The binder covers a patch on an FAD/NAD(P)-binding domain-containing protein from Gammaproteobacteria, where aromatic and aliphatic side chains from strands, loops and helices lie among lysines and arginines.

Target sequence: MHTTTHTLIIGGGFAGATVAQTLEKSNIATTLIDRKDYFEVTMATLRNVADFEKVQNSPRIHYSDFLTGAFIQGNVSELTETTAVLENGDTVSFEQAIIATGSSYPSFSVAKSNQAFSLEARNEEIKTASQALAKATSVLVIGAGAVGVELAGDIAYSHPNIKVTLADAAETILASYSAKTQRKATEQLKALGVNIETNRLYQEQDGVYVDKNTGDQLNVDMTYVAIGVKANSDFMKPKLNDALTERGFIKVDDHFQVQGTTSLWAIGDVADLKDLKLAATAIPQGNELAANLIAKQQGKKTKAHKPMAEMGLIPIGQKNGVAQIPLFGTVTWKRLIDFKNKDLLIGYVFKGLGIK

Starting design, a 78-residue minibinder: MTDAEYAAEVRRRYRGMTVEDRVRAFVDLLWRYRYTDDPAERRAAVAAMVSLGYELDIPGPEESAATLRRVRREYVDA

Predicted starting complex, target first:
């Protein structure tokens, strides 16, 4: 089948869904392609696994239930400046395309699924994962970025009888954040009983995890590997390989334009940007790109992207957390922290996409 | 301006807004602060963000109020 659209959006995560909905509000027709039939508030899935009944609003919604523009469920295998080819042989021709395919953890499906591409299958996957966790007595979380910290905190809060160890190869947790953020997060994790192990490079060896620095083994009932993200850009290798870094991130200029192209843009986790790879940076990137494409169509000036300094709102358990905000630094504003802990920003994100 | 005076101004300015509305306003102001070329608009955006910070930290611990006073001093009153 051959389809034509003005603007093709490849990947329906935070950045892709945001740019799609914003362009449609300005009457720029879009088609969004994703392997999944659902949008997911991925930061909510961590608590969804740790405390399945506590997540009051579903973090998932079918694309067909909210997208203003067209939706194609499919997997892009090849991309040129004019055409996307799907794995099933279907093609989509476009005037411009936005790549927002994000990143994936190879063996950590809690954050994003590598196999559940229907909303219903994903719900079952999360429920099964939650039931398995409830039977555990010990857990190792490898990687103490925001994802690992949030997961460790939620497990410890909801399952006080589970011994939770949070490990990272770095000297600190949240190594990309300020020292004050690191200190406050450490205090809150320790208050929940989380055992923090820094300078630990745990790797799987014959079914157990071994610290490569000391040879120490850690035997636990469950391990979550929250490191080693891979940029989702393989479909660019046949024709656009020169636009990829060695790690597979998409090279872009300060207007998100893909290097060496005139019709391709990239935003979110897949793009080689200085921003942290979070929803908090991906959503603004989607809106910034949409504003520039609208301005360009109107013959108006565009604006260069300014990478946002380390920014995050990190819940630690269901009652605490820490935020790092440009200009203000590390803050623990109670109403802000409580606002995220209420529903993990599901309502906030959905409203921003035009979901009632 | 004292913390009480800022809190009163915030209550008047944002009367009827939900916490969600205030968070959205804060994010919009941060974006405006980042991208404007007008020094007066930049200063006004920071002043509004400081005001919303007092509201988002209610009841605020003393440390958070110190942060808001610092940003006001450095970027609004300077």
């Amino acid at each position: 089948m051959h389809t034509t659209t003005h603007t093709l959006i490849i990947g329906g995560g935070f950045a892709g869904a945001t740019v799609a909905q914003t362009l449609e509000k300005s009457n720029i027709a879009t088609t969004l392609i994703d392997r999944k039939d659902y949008f997911e508030v991925t930061m909510a899935t961590l608590r969804n696994v740790a405390d399945f009944e506590k997540v009051q609003n579903s973090p998932r919604i079918h694309y067909s239930d909210f997208l203003t523009g067209a939706f194609i469920q499919g997997n892009v295998s090849e991309l040129t400046e004019t055409t996307a080819v799907l794995e099933n042989g279907d093609t989509v021709s476009f005037e411009q395309a936005i790549i927002a395919t994000g990143s994936s953890y190879p063996s950590f499906s809690v954050a994003k699924s590598n196999q559940a591409f229907s909303l219903e299958a994903r719900n079952e996957e999360i429920k099964t994962a939650s039931q398995a966790l409830a039977k555990a007595t010990s857990v190792l979380v490898i990687g103490a970025g925001a994802v690992g910290v949030e997961l460790a905190g939620d497990i410890a809060y909801s399952h006080p009888n589970i011994k939770v160890t949070l490990a990272d190869a770095a000297e600190t947790i949240l190594a990309s954040y300020s020292a004050k953020t690191q200190r406050k997060a450490t205090e809150q994790l320790k208050a929940l009983g989380v055992n923090i192990e820094t300078n630990r490079l745990y790797q799987e060896q014959d079914g157990v995890y071994v610290d490569k620095n000391t040879g120490d083994q850690l035997n636990v009932d469950m391990t979550y590997v929250a490191i080693g993200v891979k940029a989702n850009s393989d479909f660019m290798k046949p024709k656009l390989n020169d636009a990829l870094t060695e790690r597979g991130f998409i090279k872009v200029d300060d207007h998100f334009q893909v290097q060496g192209t005139t019709s391709l843009w990239a935003i979110g986790d897949v793009a080689d940007l200085k921003d942290l790879k979070l929803a908090a940076t991906a959503i603004p990137q989607g809106n910034e790109l949409a504003a520039n494409l609208i301005a360009k169509q109107q013959g108006k000036k565009t604006k260069a992207h300014k990478p946002m300094a380390e920014m995050g709102l990190i819940p630690i358990g269901q009652k605490n957390g820490v935020a790092q905000i440009p200009l203000f630094g590390t803050v623990t504003w109670k109403r802000l922290i409580d606002f995220k802990n209420k529903d993990l920003l599901i309502g906030y994100v959905f409203k921003g996409l035009g979901i009632k | 301006m004292t913390d009480a005076e800022y809190a009163a101004e915030v209550r008047r300015r944002y009367r009827g807004m939900t916490v969600e509305d205030r968070v959205r306003a804060f994010v919009d102001l941060l974006w405006r602060y980042r991208y404007t070329d007008d020094p007066a608009e930049r200063r006004a955006a920071v002043a509004a963000m400081v005001s919303l910070g007092y509201e988002l930290d209610i009841p605020g611990p003393e440390e958070s109020a110190a942060t808001l006073r610092r940003v006001r001093r450095e970027y609004v009153d300077a």

The binder meets this surface with its second, third and fourth helices. All structures and changes in binding are computed predictions, not laboratory measurements. Each variant is made from the best design so far, called the parent, and its mutations are carried forward only if it improves on that parent.

The first variant changes Leu56 to Asp and Arg70 to Trp. Leu56, in helix 3, rests on the target's Trp333 and shares backbone hydrogen bonds with Arg335 and Leu336, while Arg70, in helix 4, bonds to the backbone of target Phe328. Once these mutations are made, the predicted interaction is undermined. Asp56 finds no steady partner, and Trp70 only grazes target Leu327. Either loss could be responsible.

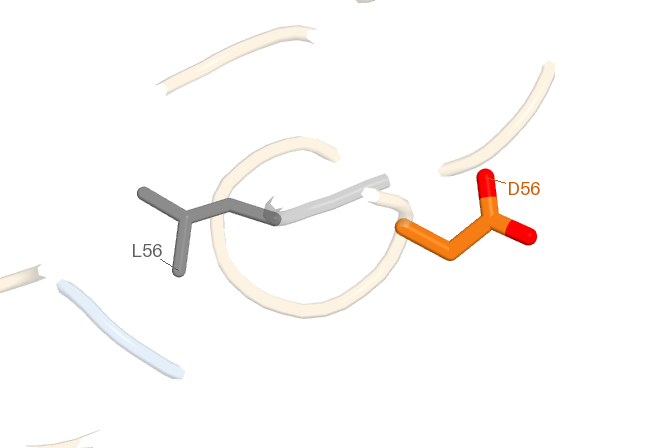
Leu56 to Asp, with the old binder laid onto the new pose, the old side chain gray and the new orange; target residues, blue in other close-ups, are too distant to be drawn. Throughout, dashed lines are the polar contacts of just the one model drawn; the text counts only contacts that most of the models share.

In helix 2, Arg24 to Lys is paired with Phe26 to Gln. The arginine lies against the target's Tyr348 and Lys351 and bonds to the Tyr348 backbone; the phenylalanine nestles among its Ile325, Phe328 and Trp333. In the model, this variant seems to bind less strongly than the parent. Both replacements make only faint contact. Glutamine probably suits the nonpolar cluster poorly, though the lost hydrogen bond may also count.

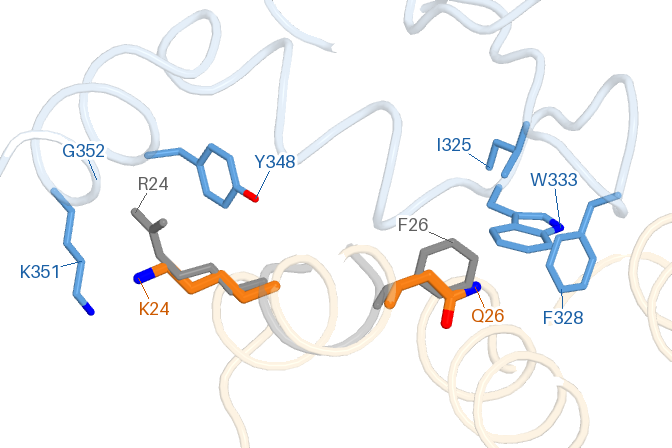
Arg24 to Lys and Phe26 to Gln, with target Ile325, Phe328, Trp333 and Tyr348.

Ile58 to Met alters a binder loop residue that brushes target Arg335. The resulting sequence is predicted to bind with about unchanged tightness. Methionine skims the target's Lys334 and Arg335, apparently trading one marginal contact for another.

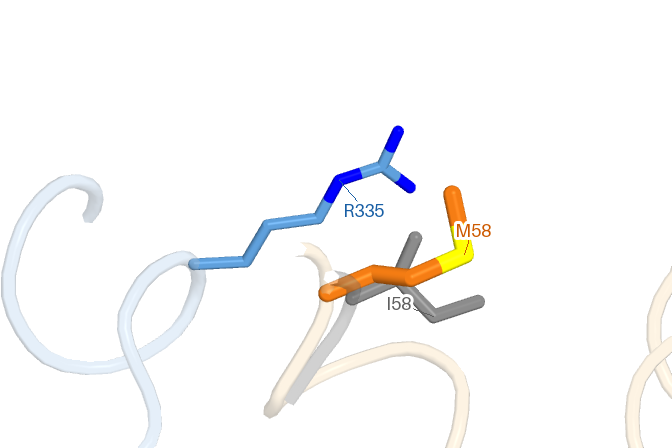
Ile58 to Met, beside target Arg335.

Val23 to Tyr, in helix 2, comes with Gly53 to Trp, in helix 3. The valine sits against the target's Phe339 and Tyr348, and the glycine scarcely reaches its Trp333. The prediction amounts to a setback. Trp53 does meet Trp333, but Tyr23 leaves Tyr348 for target Arg335 and the binder shifts, suggesting that the original fit cannot accommodate the combined bulk.

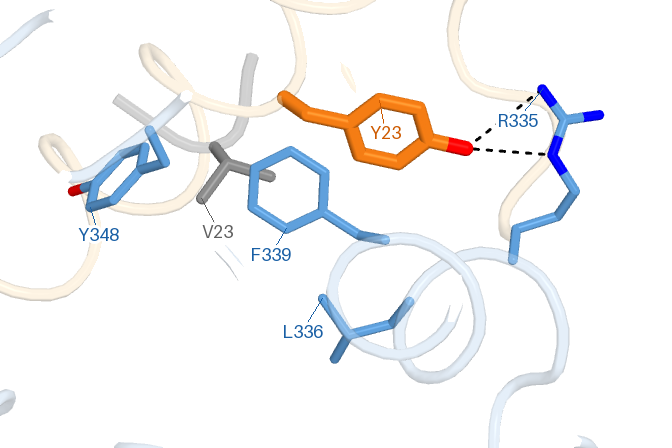
Val23 to Tyr, with target Arg335, Leu336, Phe339 and Tyr348.

Arg24 to Met and Ile58 to Arg replace the side chains that bond to the target's Tyr348 backbone and brush its Arg335, respectively. Versus the parent, the variant is expected to bind about equally well. Met24 loses the hydrogen bond but stays against Tyr348 and Lys351. Arg58 bonds to Arg335 through its backbone while bringing like charges together, so gains and losses may cancel.

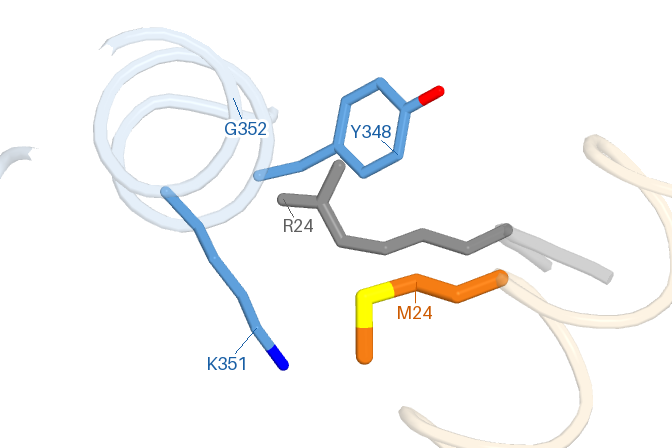
Arg24 to Met, with target Tyr348, Lys351 and Gly352.

Asp57 to Met, in helix 3, accompanies Thr67 to Ile, in helix 4. The original residues lean on the target's Trp333 and Phe328, respectively. If both mutations are made, the binder is predicted to bind better, and this variant becomes the parent. Both contacts persist, Ile67 also reaches target Val331, and the binder's Ile58 and Pro59 settle against Arg335 and Lys334. Nonpolar side chains plausibly match these aromatic partners better, although neither mutation can be credited alone.

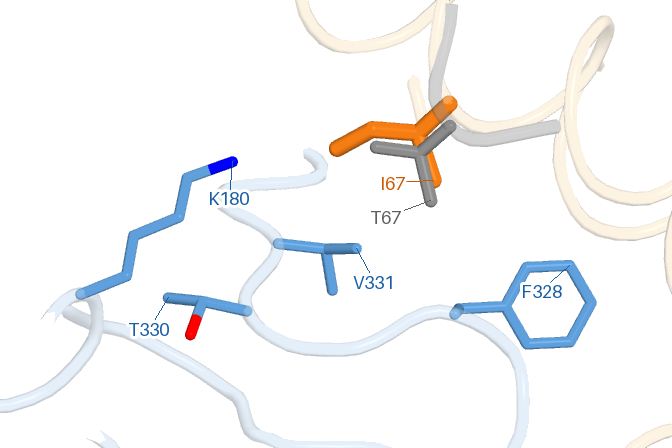
Thr67 to Ile, with target Lys180, Phe328, Thr330 and Val331.

The next variant combines Leu56 to Tyr with Pro59 to Ser. The leucine's backbone pairs with the target's Arg335 and Leu336, and the proline touches its Lys334. With these mutations, the modelled interaction is roughly preserved. Tyr56 hardly reaches Arg335 and Ser59 has no steady contact. Elsewhere, binder Glu20 leaves the target's Phe339 and Tyr348 for a salt bridge with Lys342, which may compensate.

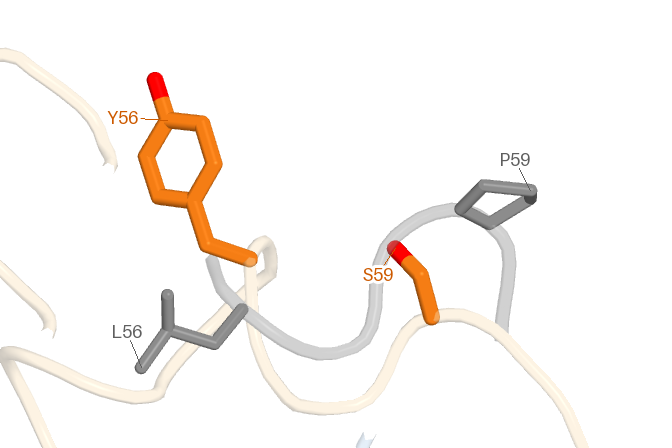
Leu56 to Tyr and Pro59 to Ser, with the old binder laid onto the new pose and no target residue near enough to draw.

Glu20 to Leu and Tyr75 to Met affect helices 2 and 4. The glutamate lies on the target's Phe339 and Tyr348 and forms a salt bridge with Lys351; the tyrosine covers target Leu327. By prediction, this variant seems to bind far less strongly than the parent. Leu20 retains only Phe339, Met75 has no steady partner, and the binder's Val23 and Arg24 lose their packing and hydrogen bond, respectively, with Tyr348. Loosening two separate regions at once may explain the size of the drop.

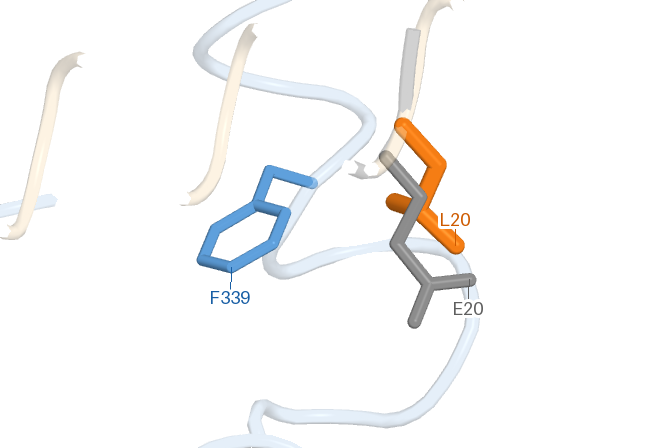
Glu20 to Leu beside target Phe339, with the old binder laid onto the new pose.

Leu56 to Met is made alone, at the residue whose backbone pairs with target Arg335 and Leu336. This sequence is computed to bind more loosely. Met56 touches target Trp333 but loses the Leu336 bond, and the binder's Ile58 and Pro59 lose their packing. Since the variant containing Tyr56 gives up both backbone bonds without a penalty, these contacts do not fully explain the result.

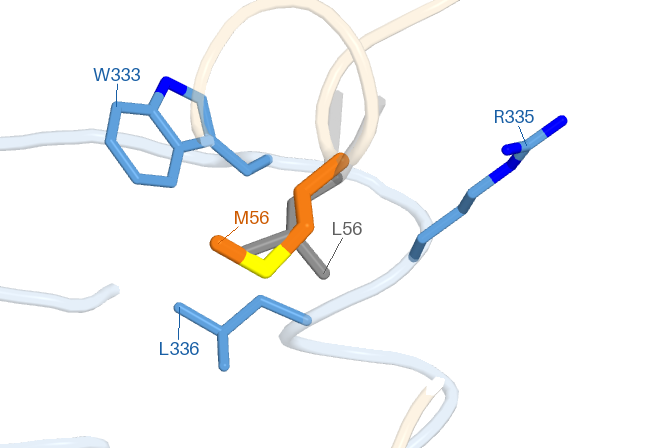
Leu56 to Met, with target Trp333, Arg335 and Leu336.

Arg22 to Met and Leu30 to Phe both fall in helix 2. The arginine sits near the like charge of target Arg335, and the leucine contacts the target's Met308, Met311 and Pro326. In sum, the predicted change is neutral. Met22 removes the charge pairing, while Phe30 keeps Met308 and Pro326 but misses Met311. Any relief of repulsion appears small or offset.

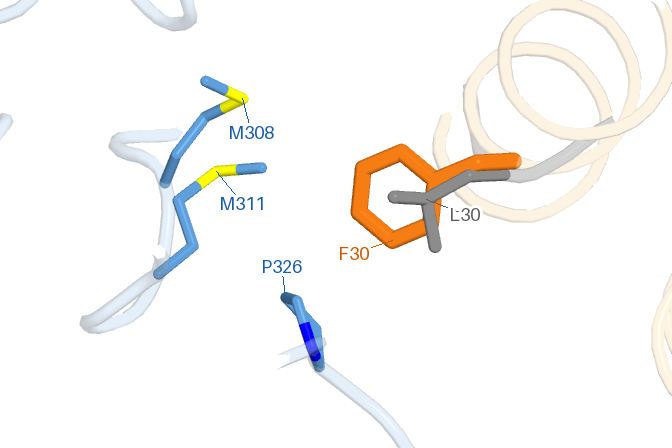
Leu30 to Phe, with target Met308, Met311 and Pro326.

Ser64 to Asp changes a helix 4 residue in glancing contact with the target's Thr332 and Trp333. Versus the parent, it is predicted to bind better, and it is carried forward. Asp64 fits against target Val331, Thr332 and Trp333 and hydrogen bonds to both the backbone and side chain of Thr332. The carboxylate probably reaches donors that the shorter serine cannot.

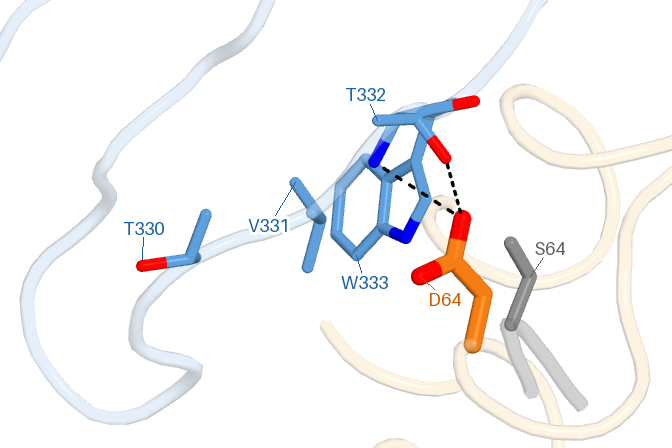
Ser64 to Asp, with target Thr330, Val331, Thr332 and Trp333.

Leu30 to Met is joined by Tyr75 to Leu. In this parent, the old residues rest on the target's Pro326 and Leu327, respectively. If these mutations are made, the binder is expected to bind worse. Met30 adds target Met311 and Ile325, but Leu75 only grazes Leu327, and binder Val71 loses it too. Uncovering Leu327 is a plausible cause, as is the lost hydrogen bond between binder Trp31 and target Glu288.

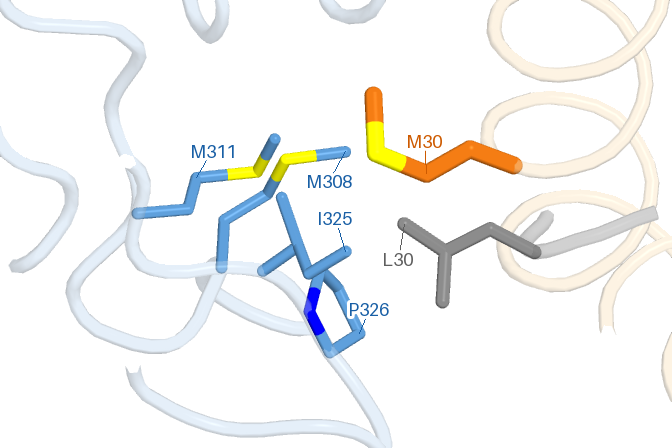
Leu30 to Met, with target Met308, Met311, Ile325 and Pro326.

Val27 to Phe, in helix 2, is combined with Ile58 to Gly. The valine lightly touches target Tyr348, and the isoleucine's backbone now bonds to target Arg335. Once both are made, the predicted interaction is strengthened, giving a new parent. Phe27 reaches target Met311, and although Gly58 merely brushes Arg335, binder Met57 gains a backbone bond with target Lys334. The ring may fill unused space, and glycine may let the loop adjust; their contributions cannot be separated.

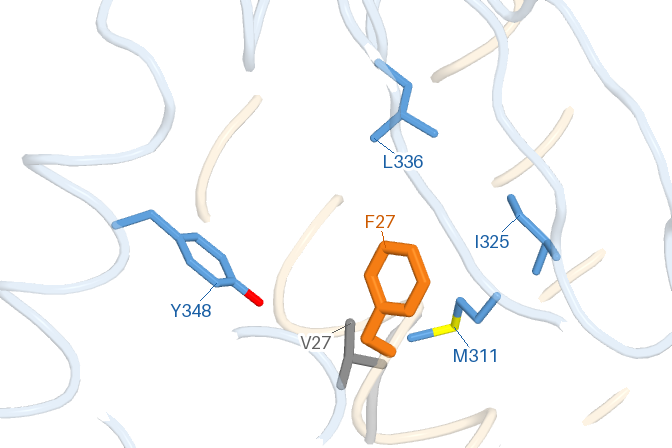
Val27 to Phe, with target Met311, Ile325, Leu336 and Tyr348.

Glu55 to Asp, in helix 3, comes with Val71 to Ile, in helix 4. The glutamate's backbone bonds to target Arg335, and the valine lies on target Leu327 and Phe328. The modelled variant seems to bind about as strongly as the parent. Asp55 forms a salt bridge with Arg335 and Ile71 keeps both partners, but the binder's Val50 and Ile67 lose Phe328 and Val331, respectively, perhaps offsetting any gain.

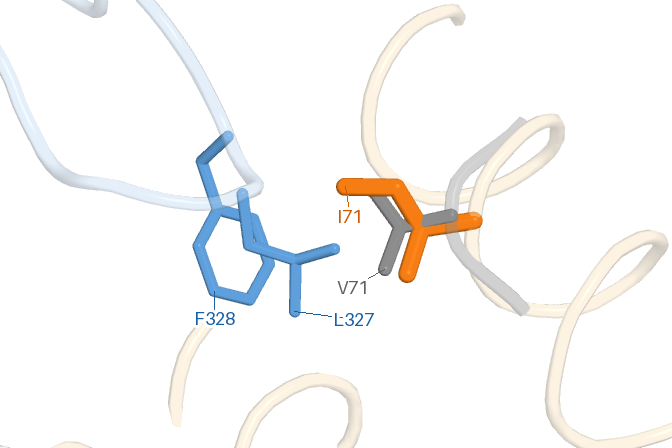
Val71 to Ile, with target Leu327 and Phe328.

The best design carries Val27 to Phe, Asp57 to Met, Ile58 to Gly, Ser64 to Asp and Thr67 to Ile. Its interface is modelled with confidence, and its predicted binding is far better than that of the starting design.

Final sequence: MTDAEYAAEVRRRYRGMTVEDRVRAFFDLLWRYRYTDDPAERRAAVAAMVSLGYELMGPGPEEDAAILRRVRREYVDA

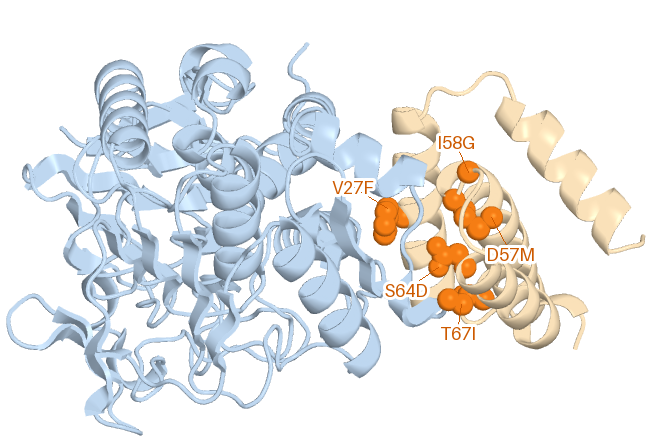
The final complex, with the target pale blue, the binder pale orange and side chains that differ from the start as orange spheres.

The predictions favor broad nonpolar cover over the target's Ile325, Leu327, Phe328 and Trp333, supplied by the binder's aromatic Phe26, Tyr33 and Tyr75 and hydrophobic side chains at 46, 49, 50, 57, 67, 68 and 71. They also favor Phe27 against target Met311, together with glycine at 58, and a compact Val23 against target Phe339 and Tyr348. Polar groups belong where they have partners: most clearly Asp64 at target Thr332, but also Glu20 at Lys351, Glu63 at Lys180 and Lys184, and Trp31 and Tyr35 at Glu288. Leucine is preferred to methionine at binder position 56. On the less certain evidence of paired mutations, the predictions disfavor glutamine at 26, aspartate at 56, added bulk at both 23 and 53, and giving up Glu20 or the ring of Tyr75.